A phenylalanine in a glycine-rich loop is the most distinctive residue of this site, which lies mostly on the loops of an isochorismatase-like domain-containing protein. The binder is a nanobody. All structures here are modeled, so read every effect on binding as a prediction rather than a measurement.

Target sequence: MTKQALIIIDIQNDYFKGGNMELFKPEATLENVLQLEQRFKKDNQPILYIQHINEDSNAGFFIEGTEGVELRKELNPSEKDDIIVKHYPNSFLDTNLQSKLKELDAEQLVICGMMTHMCIDSTTRAAAELGYQPILIEDATATRSLEYSENKVNAEQVQTSFIAALQAFAQVESTNTFLK

Starting nanobody: EVQLVESGGGLVQPGGSLRLSCAASGVTVGDYVTGWFRQAPGKGREFVATHGPEENDGRTNYADSVKGRFTISRDNAGNSVYLQMNSLRAEDTAVYYCLFLDLRGSGGFRPPAYWGQGTQVTVSS

Co-folded model of the target and the binder:
């Protein structure tokens, strides 16, 4: 039997309407994240919540002590669920994530959260390289438009491009397919 | 070249008001997360307020210590950011810095940050 853990990455207020880094359609993504959360809670499967906190000197969002850094209140972490603070896109870097996964005897990671092109990309690749056989839930992720050298790429194109590349590292599924 | 020039600091009695201004050149303020940080003697820089970019409806955020007393605003035509500080207290004494963060390219990790040189606010009876 493959032991799965759900990893909910950076579902925090600054990525939502009125936040300093609002993403494209973040509420639709949250709805899918909540369905995954509910399933894992119902089945008594482990859930790990990742919270990104930026240090004060360079931060414009996810600033410690602000409303923007807080996890969305719709999330329902229990007292026994782990909330892991990170300071880099890779959720494993300088965190206790891997030690917690070993304590849980987790063999496979189910990955959702924000942002597709940054923390999701970095964490999914790291999880694959560490042998966690990631399943990436594509419609439970979100991104925003990006710009390079005056070339703007809209959020949907960013999403498609990163999901396409991440197929080399993870099994990609929709929320509905995963939950069936 | 990006330049940020703060002004409006000074000496004020407790309960008084000041309005800080940050005039920007080399950037368009509406494209940035903008904000104010402060540094009291012997302390690190402390978050005060931010104003989101125009594309995000310009949401504002405040430190708990200033919420209800300070208001950040943005003037796109004047390419400036303001901090209206009311009901000032002795603990508000600090050098205030404006900050602009470019989130367009990086998507949020270690975005290029531009700081002004600071303006002194002293609240003393």
């Amino acid at each position: 039997m493959t032991k799965q853990a759900l990893i909910i990455i950076d579902i925090q207020n600054d990525y939502f309407k009125g936040g300093n880094m609002e993403l494209f359609k973040p509420e639709a993504t949250l709805e899918n994240v909540l369905q995954l959360e509910q399933r894992f809670k119902k089945d008594n499967q482990p859930i790990l919540y990742i919270q990104h906190i930026n240090e004060d000197s360079n931060a414009g969002f996810f600033i410690e002590g602000t409303e923007g850094v807080e996890l969305r209140k719709e999330l329902n972490p229990s007292e026994k669920d782990d909330i892991i603070v990170k300071h880099y896109p890779n959720s494993f870097l300088d965190t206790n994530l891997q030690s917690k996964l070993k304590e849980l005897d987790a063999e496979q990671l189910v990955i959702c959260g924000m942002m597709t092109h940054m923390c999701i990309d970095s964490t999914t690749r790291a999880a694959a390289e560490l042998g966690y056989q990631p399943i990436l839930i594509e419609d439970a992720t979100a991104t925003r438009s990006l710009e390079y050298s005056e070339n703007k790429v809209n959020a949907e194109q960013v999403q498609t491009s990163f999901i396409a590349a991440l197929q080399a590292f993870a099994q990609v599924e929709s929320t509905n397919t995963f939950l069936k | 070249e990006v330049q940020l020039v703060e002004s409006g600091g000074g000496l004020v009695q407790p309960g008084g008001s000041l309005r800080l201004s940050c005039a920007a050149s080399g950037v368009t303020v509406g494209d940035y997360v903008t904000g104010w940080f402060r540094q009291a003697p012997g302390k690190g820089r402390e978050f005060v307020a931010t104003h989101g970019p125009e594309e995000n409806d310009g949401r504002t955020n405040y430190a708990d210590s200033v919420k209800g007393r300070f208001t950040i605003s943005r003037d796109n035509a004047g390419n400036s950011v303001y901090l209206q500080m009311n009901s000032l207290r002795a603990e508000d004494t600090a050098v205030y810095y404006c900050l602009f963060l470019d989130l367009r390219g990086s998507g949020g990790f270690r975005p290029p940050a531009y700081w002004g040189q600071g303006t002194q606010v002293t609240v003393s009876s």

Numbering runs sequentially along each chain, with no antibody scheme. Substitutions are always in the binder, and the parent is the best design so far.

The E55V variant shows reduced predicted binding. It removes a negative charge from CDR2, but neither it nor the starting design docks reliably, so contacts cannot explain the loss.

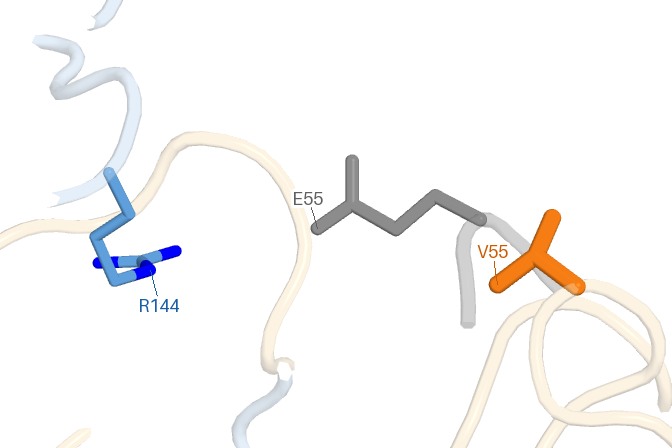
E55V near target R144, with the old side chain in gray, the new one in orange and target residues in blue. Each close-up shows one of several predicted models, with close polar atoms joined by dashes; the description keeps to bonds found in a majority of the models.

Modeled binding by the G108S variant trails that of the parent. Serine leaves the CDR3 backbone less freedom than glycine, though without a dependable pose that explanation is a guess.

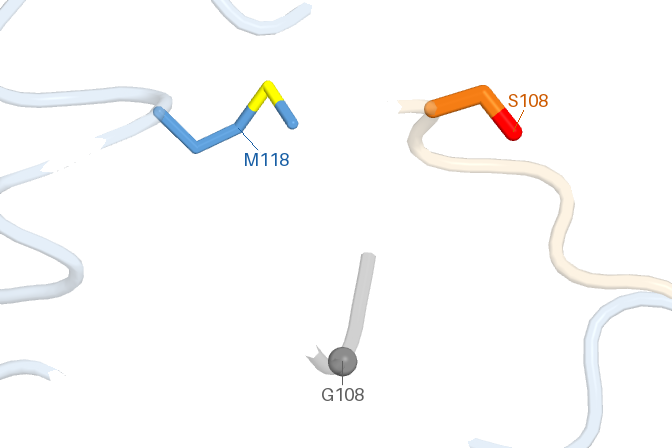
G108S near target M118, with the old binder superimposed on the new pose.

Carrying N56I, the binder is expected to hold the target more weakly than the parent does. A polar CDR2 side chain becomes hydrophobic, and the placement remains too uncertain to interpret.

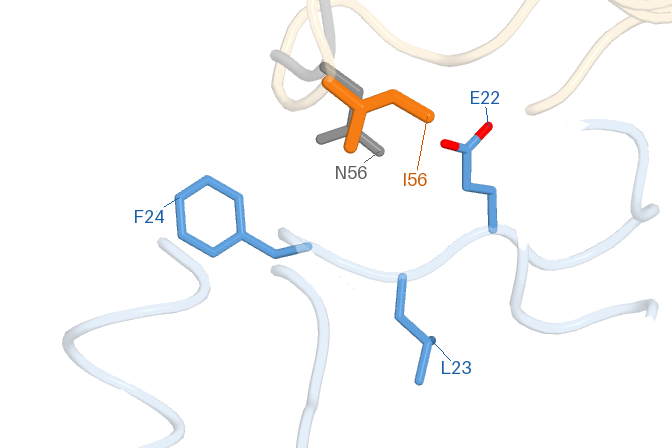
N56I with target E22, L23 and F24, the old binder overlaid on the new pose.

With G52E/L101F, predicted binding goes down. CDR2 gains a charge and CDR3 an aromatic ring, but no trustworthy pose emerges and neither substitution can be blamed alone.

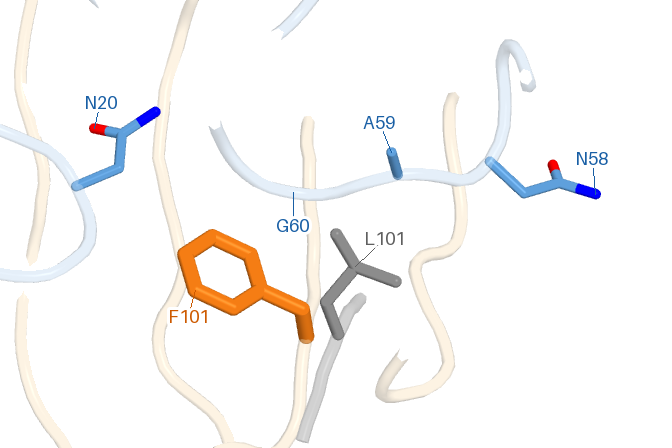
L101F with target N20, N58, A59 and G60.

The L101V variant shows greatly improved binding in the model and becomes the parent. The nanobody now adopts a well-defined pose, with V101 in CDR3 resting against target A59 and G60. Those tiny residues let a partner come close to the target backbone, and compact valine plausibly fits where the longer leucine does not.

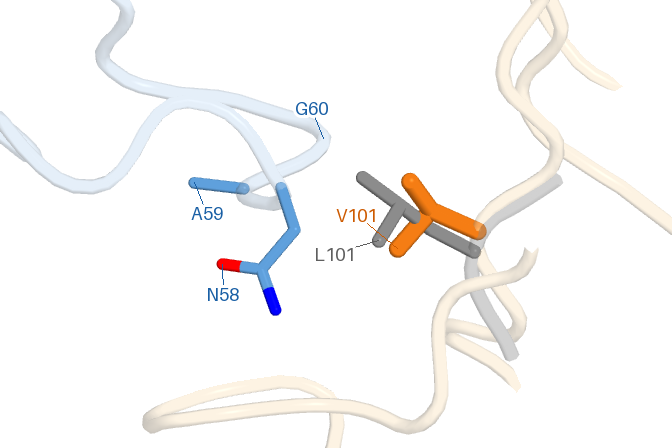
L101V with target N58, A59 and G60.

Computed binding by the R104I/F109Q variant falls short of the parent's. In CDR3, R104 grazes target E147, whereas I104 brushes M115, H117 and M118. Binder F109 packs against target Y88 and P89, while glutamine finds no lasting partner. Losing that aromatic packing may matter, but the whole pose also shifts, which obscures the cause.

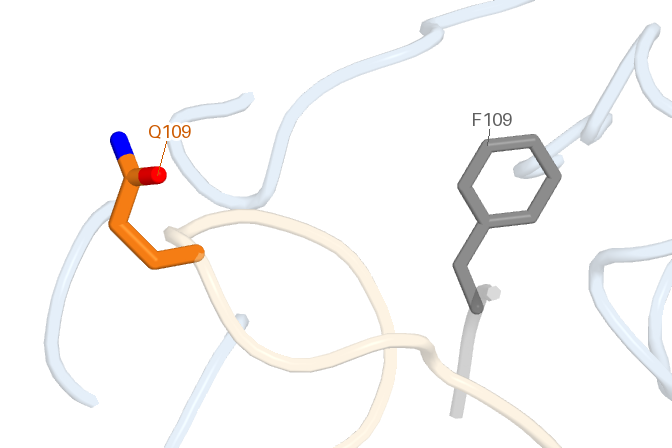
F109Q with the old binder overlaid on the new pose and no target residue near enough to draw.

Carrying S106F/G108Y, the binder forms a weaker predicted interaction than the parent. Position 106 trades a light touch on target M118 for packing against Y148, and the binder's L103 backbone gains a hydrogen bond to target R144. However, G108 skims target M21, F61, M115 and M118, and tyrosine keeps only the faint F61 contact. Two new rings may be too bulky for this stretch of CDR3.

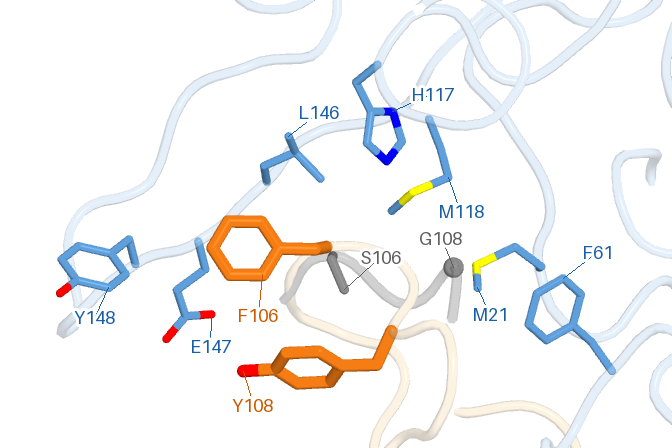
S106F/G108Y with target residues including M21, F61, M118 and Y148.

For G105M, predicted binding stays about where it is, and the parent is kept. Neither glycine nor methionine engages the target consistently from this CDR3 position. A new hydrogen bond from binder R110 to target Y88 brings no evident net benefit.

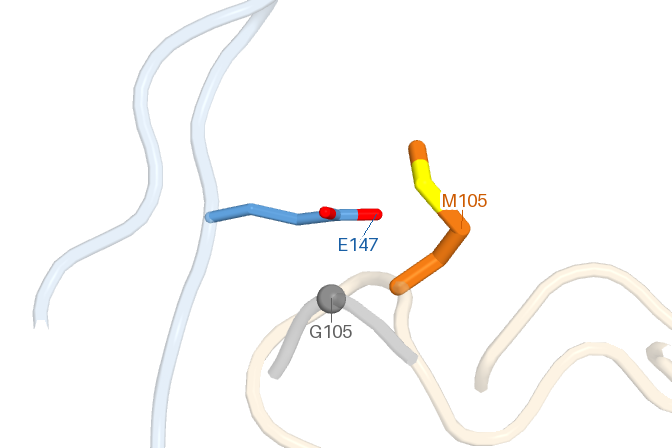
G105M near target E147.

The G107I/P111Q variant shows reduced binding in the model. Unlike the unengaged glycine, I107 packs against target M118 and hydrogen-bonds through its backbone to H117. Also in CDR3, Q111 extends proline's glancing contact with target N58 along to F61. The bond from binder L103 to target R144 appears again, but framework F37 loses its packing on target S57. That loss, or giving up proline's rigidity, may outweigh the gains.

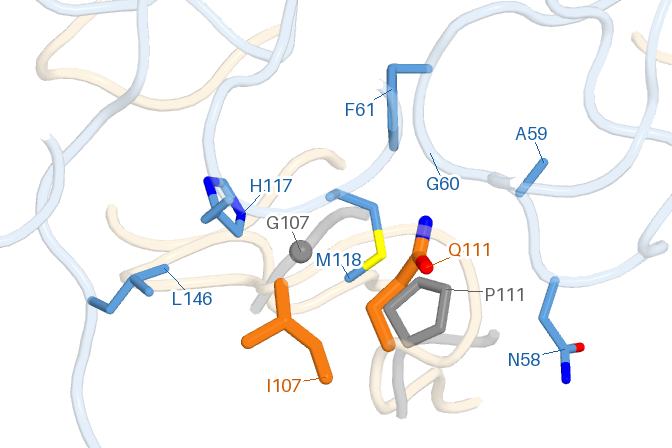
G107I/P111Q with target residues including N58, F61, H117 and M118.

Predicted binding by the G107R variant lags behind the parent's. Where glycine has no stable contact, arginine only grazes target M118 and Y148. The binder's L103 backbone again bonds to target R144, while binder E55 loses its salt bridge to that residue. The long, charged side chain seems to disturb the interface while adding little of its own.

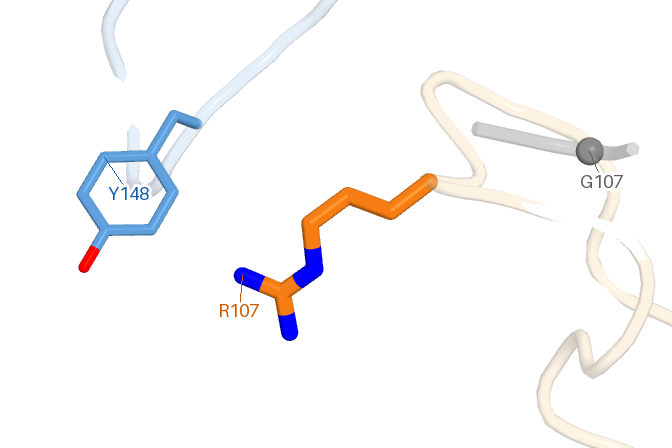
G107R near target Y148, with the old binder superimposed on the new pose.

Carrying T50E/N56S, the binder is predicted to grip the target more strongly, and both CDR2 substitutions go forward. T50 merely brushes target N20 and I63, whereas the longer E50 hydrogen-bonds to N20. Position 56 gives up a hydrogen bond to the target's N20 backbone and sits lightly against G18 and G19.

Nearby, binder R59 gains a hydrogen bond to the target's G18 backbone and a salt bridge with E67, and binder N61 settles against target T66. Binder V33 loses its packing on target G60, and E55 its salt bridge to target R144. The gain may come from a better polar network around CDR2, though the two substitutions cannot be separated.

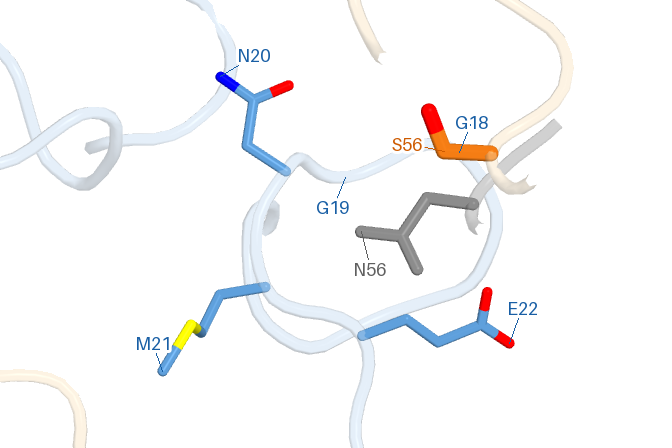
N56S beside the target stretch from G18 to E22.

With E55Y/D57E, computed binding goes up, making this the new parent. E55 has no steady partner by now, and tyrosine only skims target N20. D57 hardly reaches target K17, but glutamate, one methylene longer, packs against it and forms a salt bridge. That extra reach is the likelier explanation, although D57E is not tested alone.

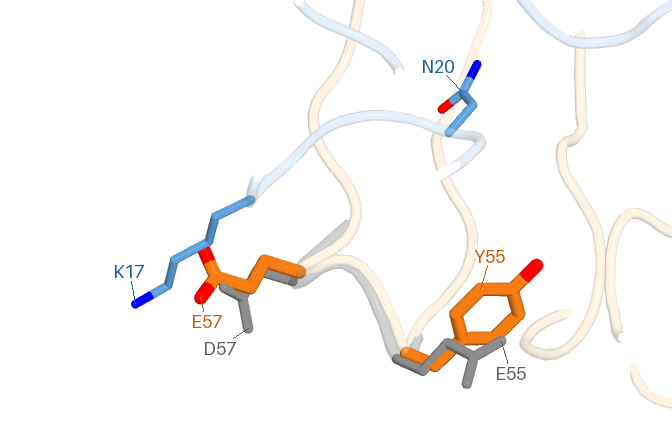
E55Y/D57E with target K17 and N20.

The G105N/R110N variant shows essentially unchanged predicted binding, so the parent stays. In this parent, G105 makes a backbone-to-backbone hydrogen bond with target E147. Asparagine hydrogen-bonds to and packs against the same residue, apparently an even trade. Position 110 makes no persistent contact either way.

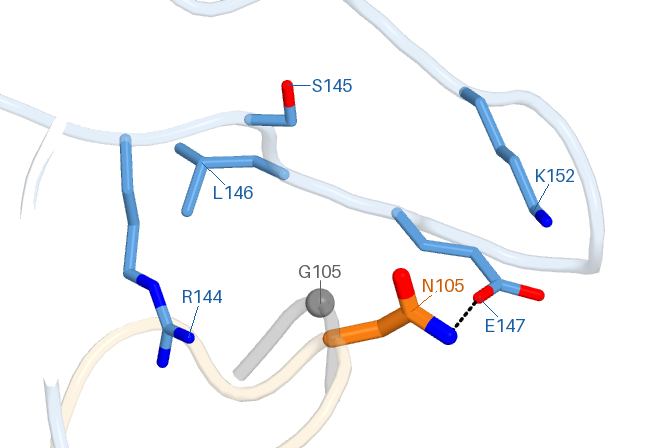
G105N with target R144 through E147 and K152.

Modeled binding by the S56H/G105R variant falls far below the parent's. S56, which in this parent hydrogen-bonds to the target's G19 backbone, gives way to a histidine lying against N20 and E22. R105 replaces the backbone pairing with target E147 by a salt bridge. Both substitutions sacrifice a bond to the target's main chain, and the new contacts apparently cannot compensate.

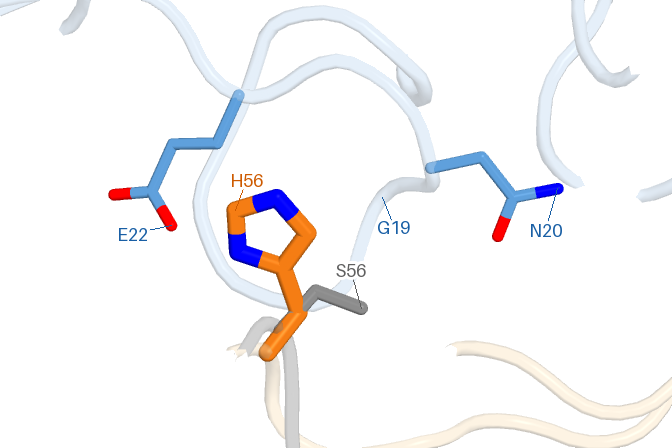
S56H with target G19, N20 and E22.

Carrying R104W/G105I, the binder forms a far weaker predicted interaction than the parent. W104 packs against target S145 where arginine only grazes R144, but I105 loses hold of target E147. The binder also loses F47 packing on target I63, the S106 backbone bond to target R144 and the W115 hydrogen bond to target N58, although L99 gains packing on N58. Bulk in CDR3 may unseat contacts as far away as the framework.

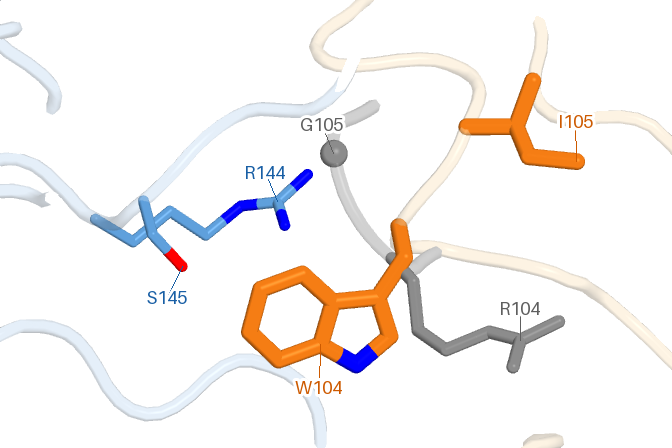
R104W/G105I with target R144 and S145, the old binder overlaid on the new pose.

The best design overall is T50E/E55Y/N56S/D57E/L101V. It has a confidently modeled interface and is predicted to bind far better than the start.

Final sequence: EVQLVESGGGLVQPGGSLRLSCAASGVTVGDYVTGWFRQAPGKGREFVAEHGPEYSEGRTNYADSVKGRFTISRDNAGNSVYLQMNSLRAEDTAVYYCLFVDLRGSGGFRPPAYWGQGTQVTVSS

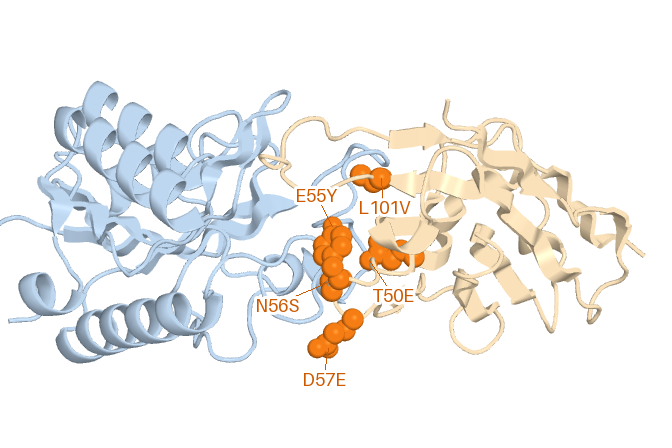
The final complex, with the target in pale blue, the binder in pale orange and side chains that differ from the start as orange spheres.

For this target, the predictions favor a compact hydrophobic side chain at binder position 101, against target N58 and G60. Valine there is the only gain traced to a single substitution. Around it, binder L103 packs against target N20, M21, G60 and F61, while framework F37, F47, N61 and W115 engage the target stretch from S57 to E67.

In CDR2, they favor polar side chains of the right length: glutamate at 50 for target N20, a small serine at 56 for the G19 backbone, and glutamate at 57 for K17, supported by binder R59. Each of these substitutions arrives in a pair, so its individual value is inferred.

Binder residues 105 to 107 use their backbone to bond with target E147, R144 and H117, and the models favor keeping this stretch small through position 108. Position 105 has some latitude, accepting methionine in an earlier parent and asparagine alongside R110N. Avoid bulk at 106 to 108, and be wary of trading backbone hydrogen bonds for larger side chains, since several variants that add packing or a salt bridge are still predicted to bind worse.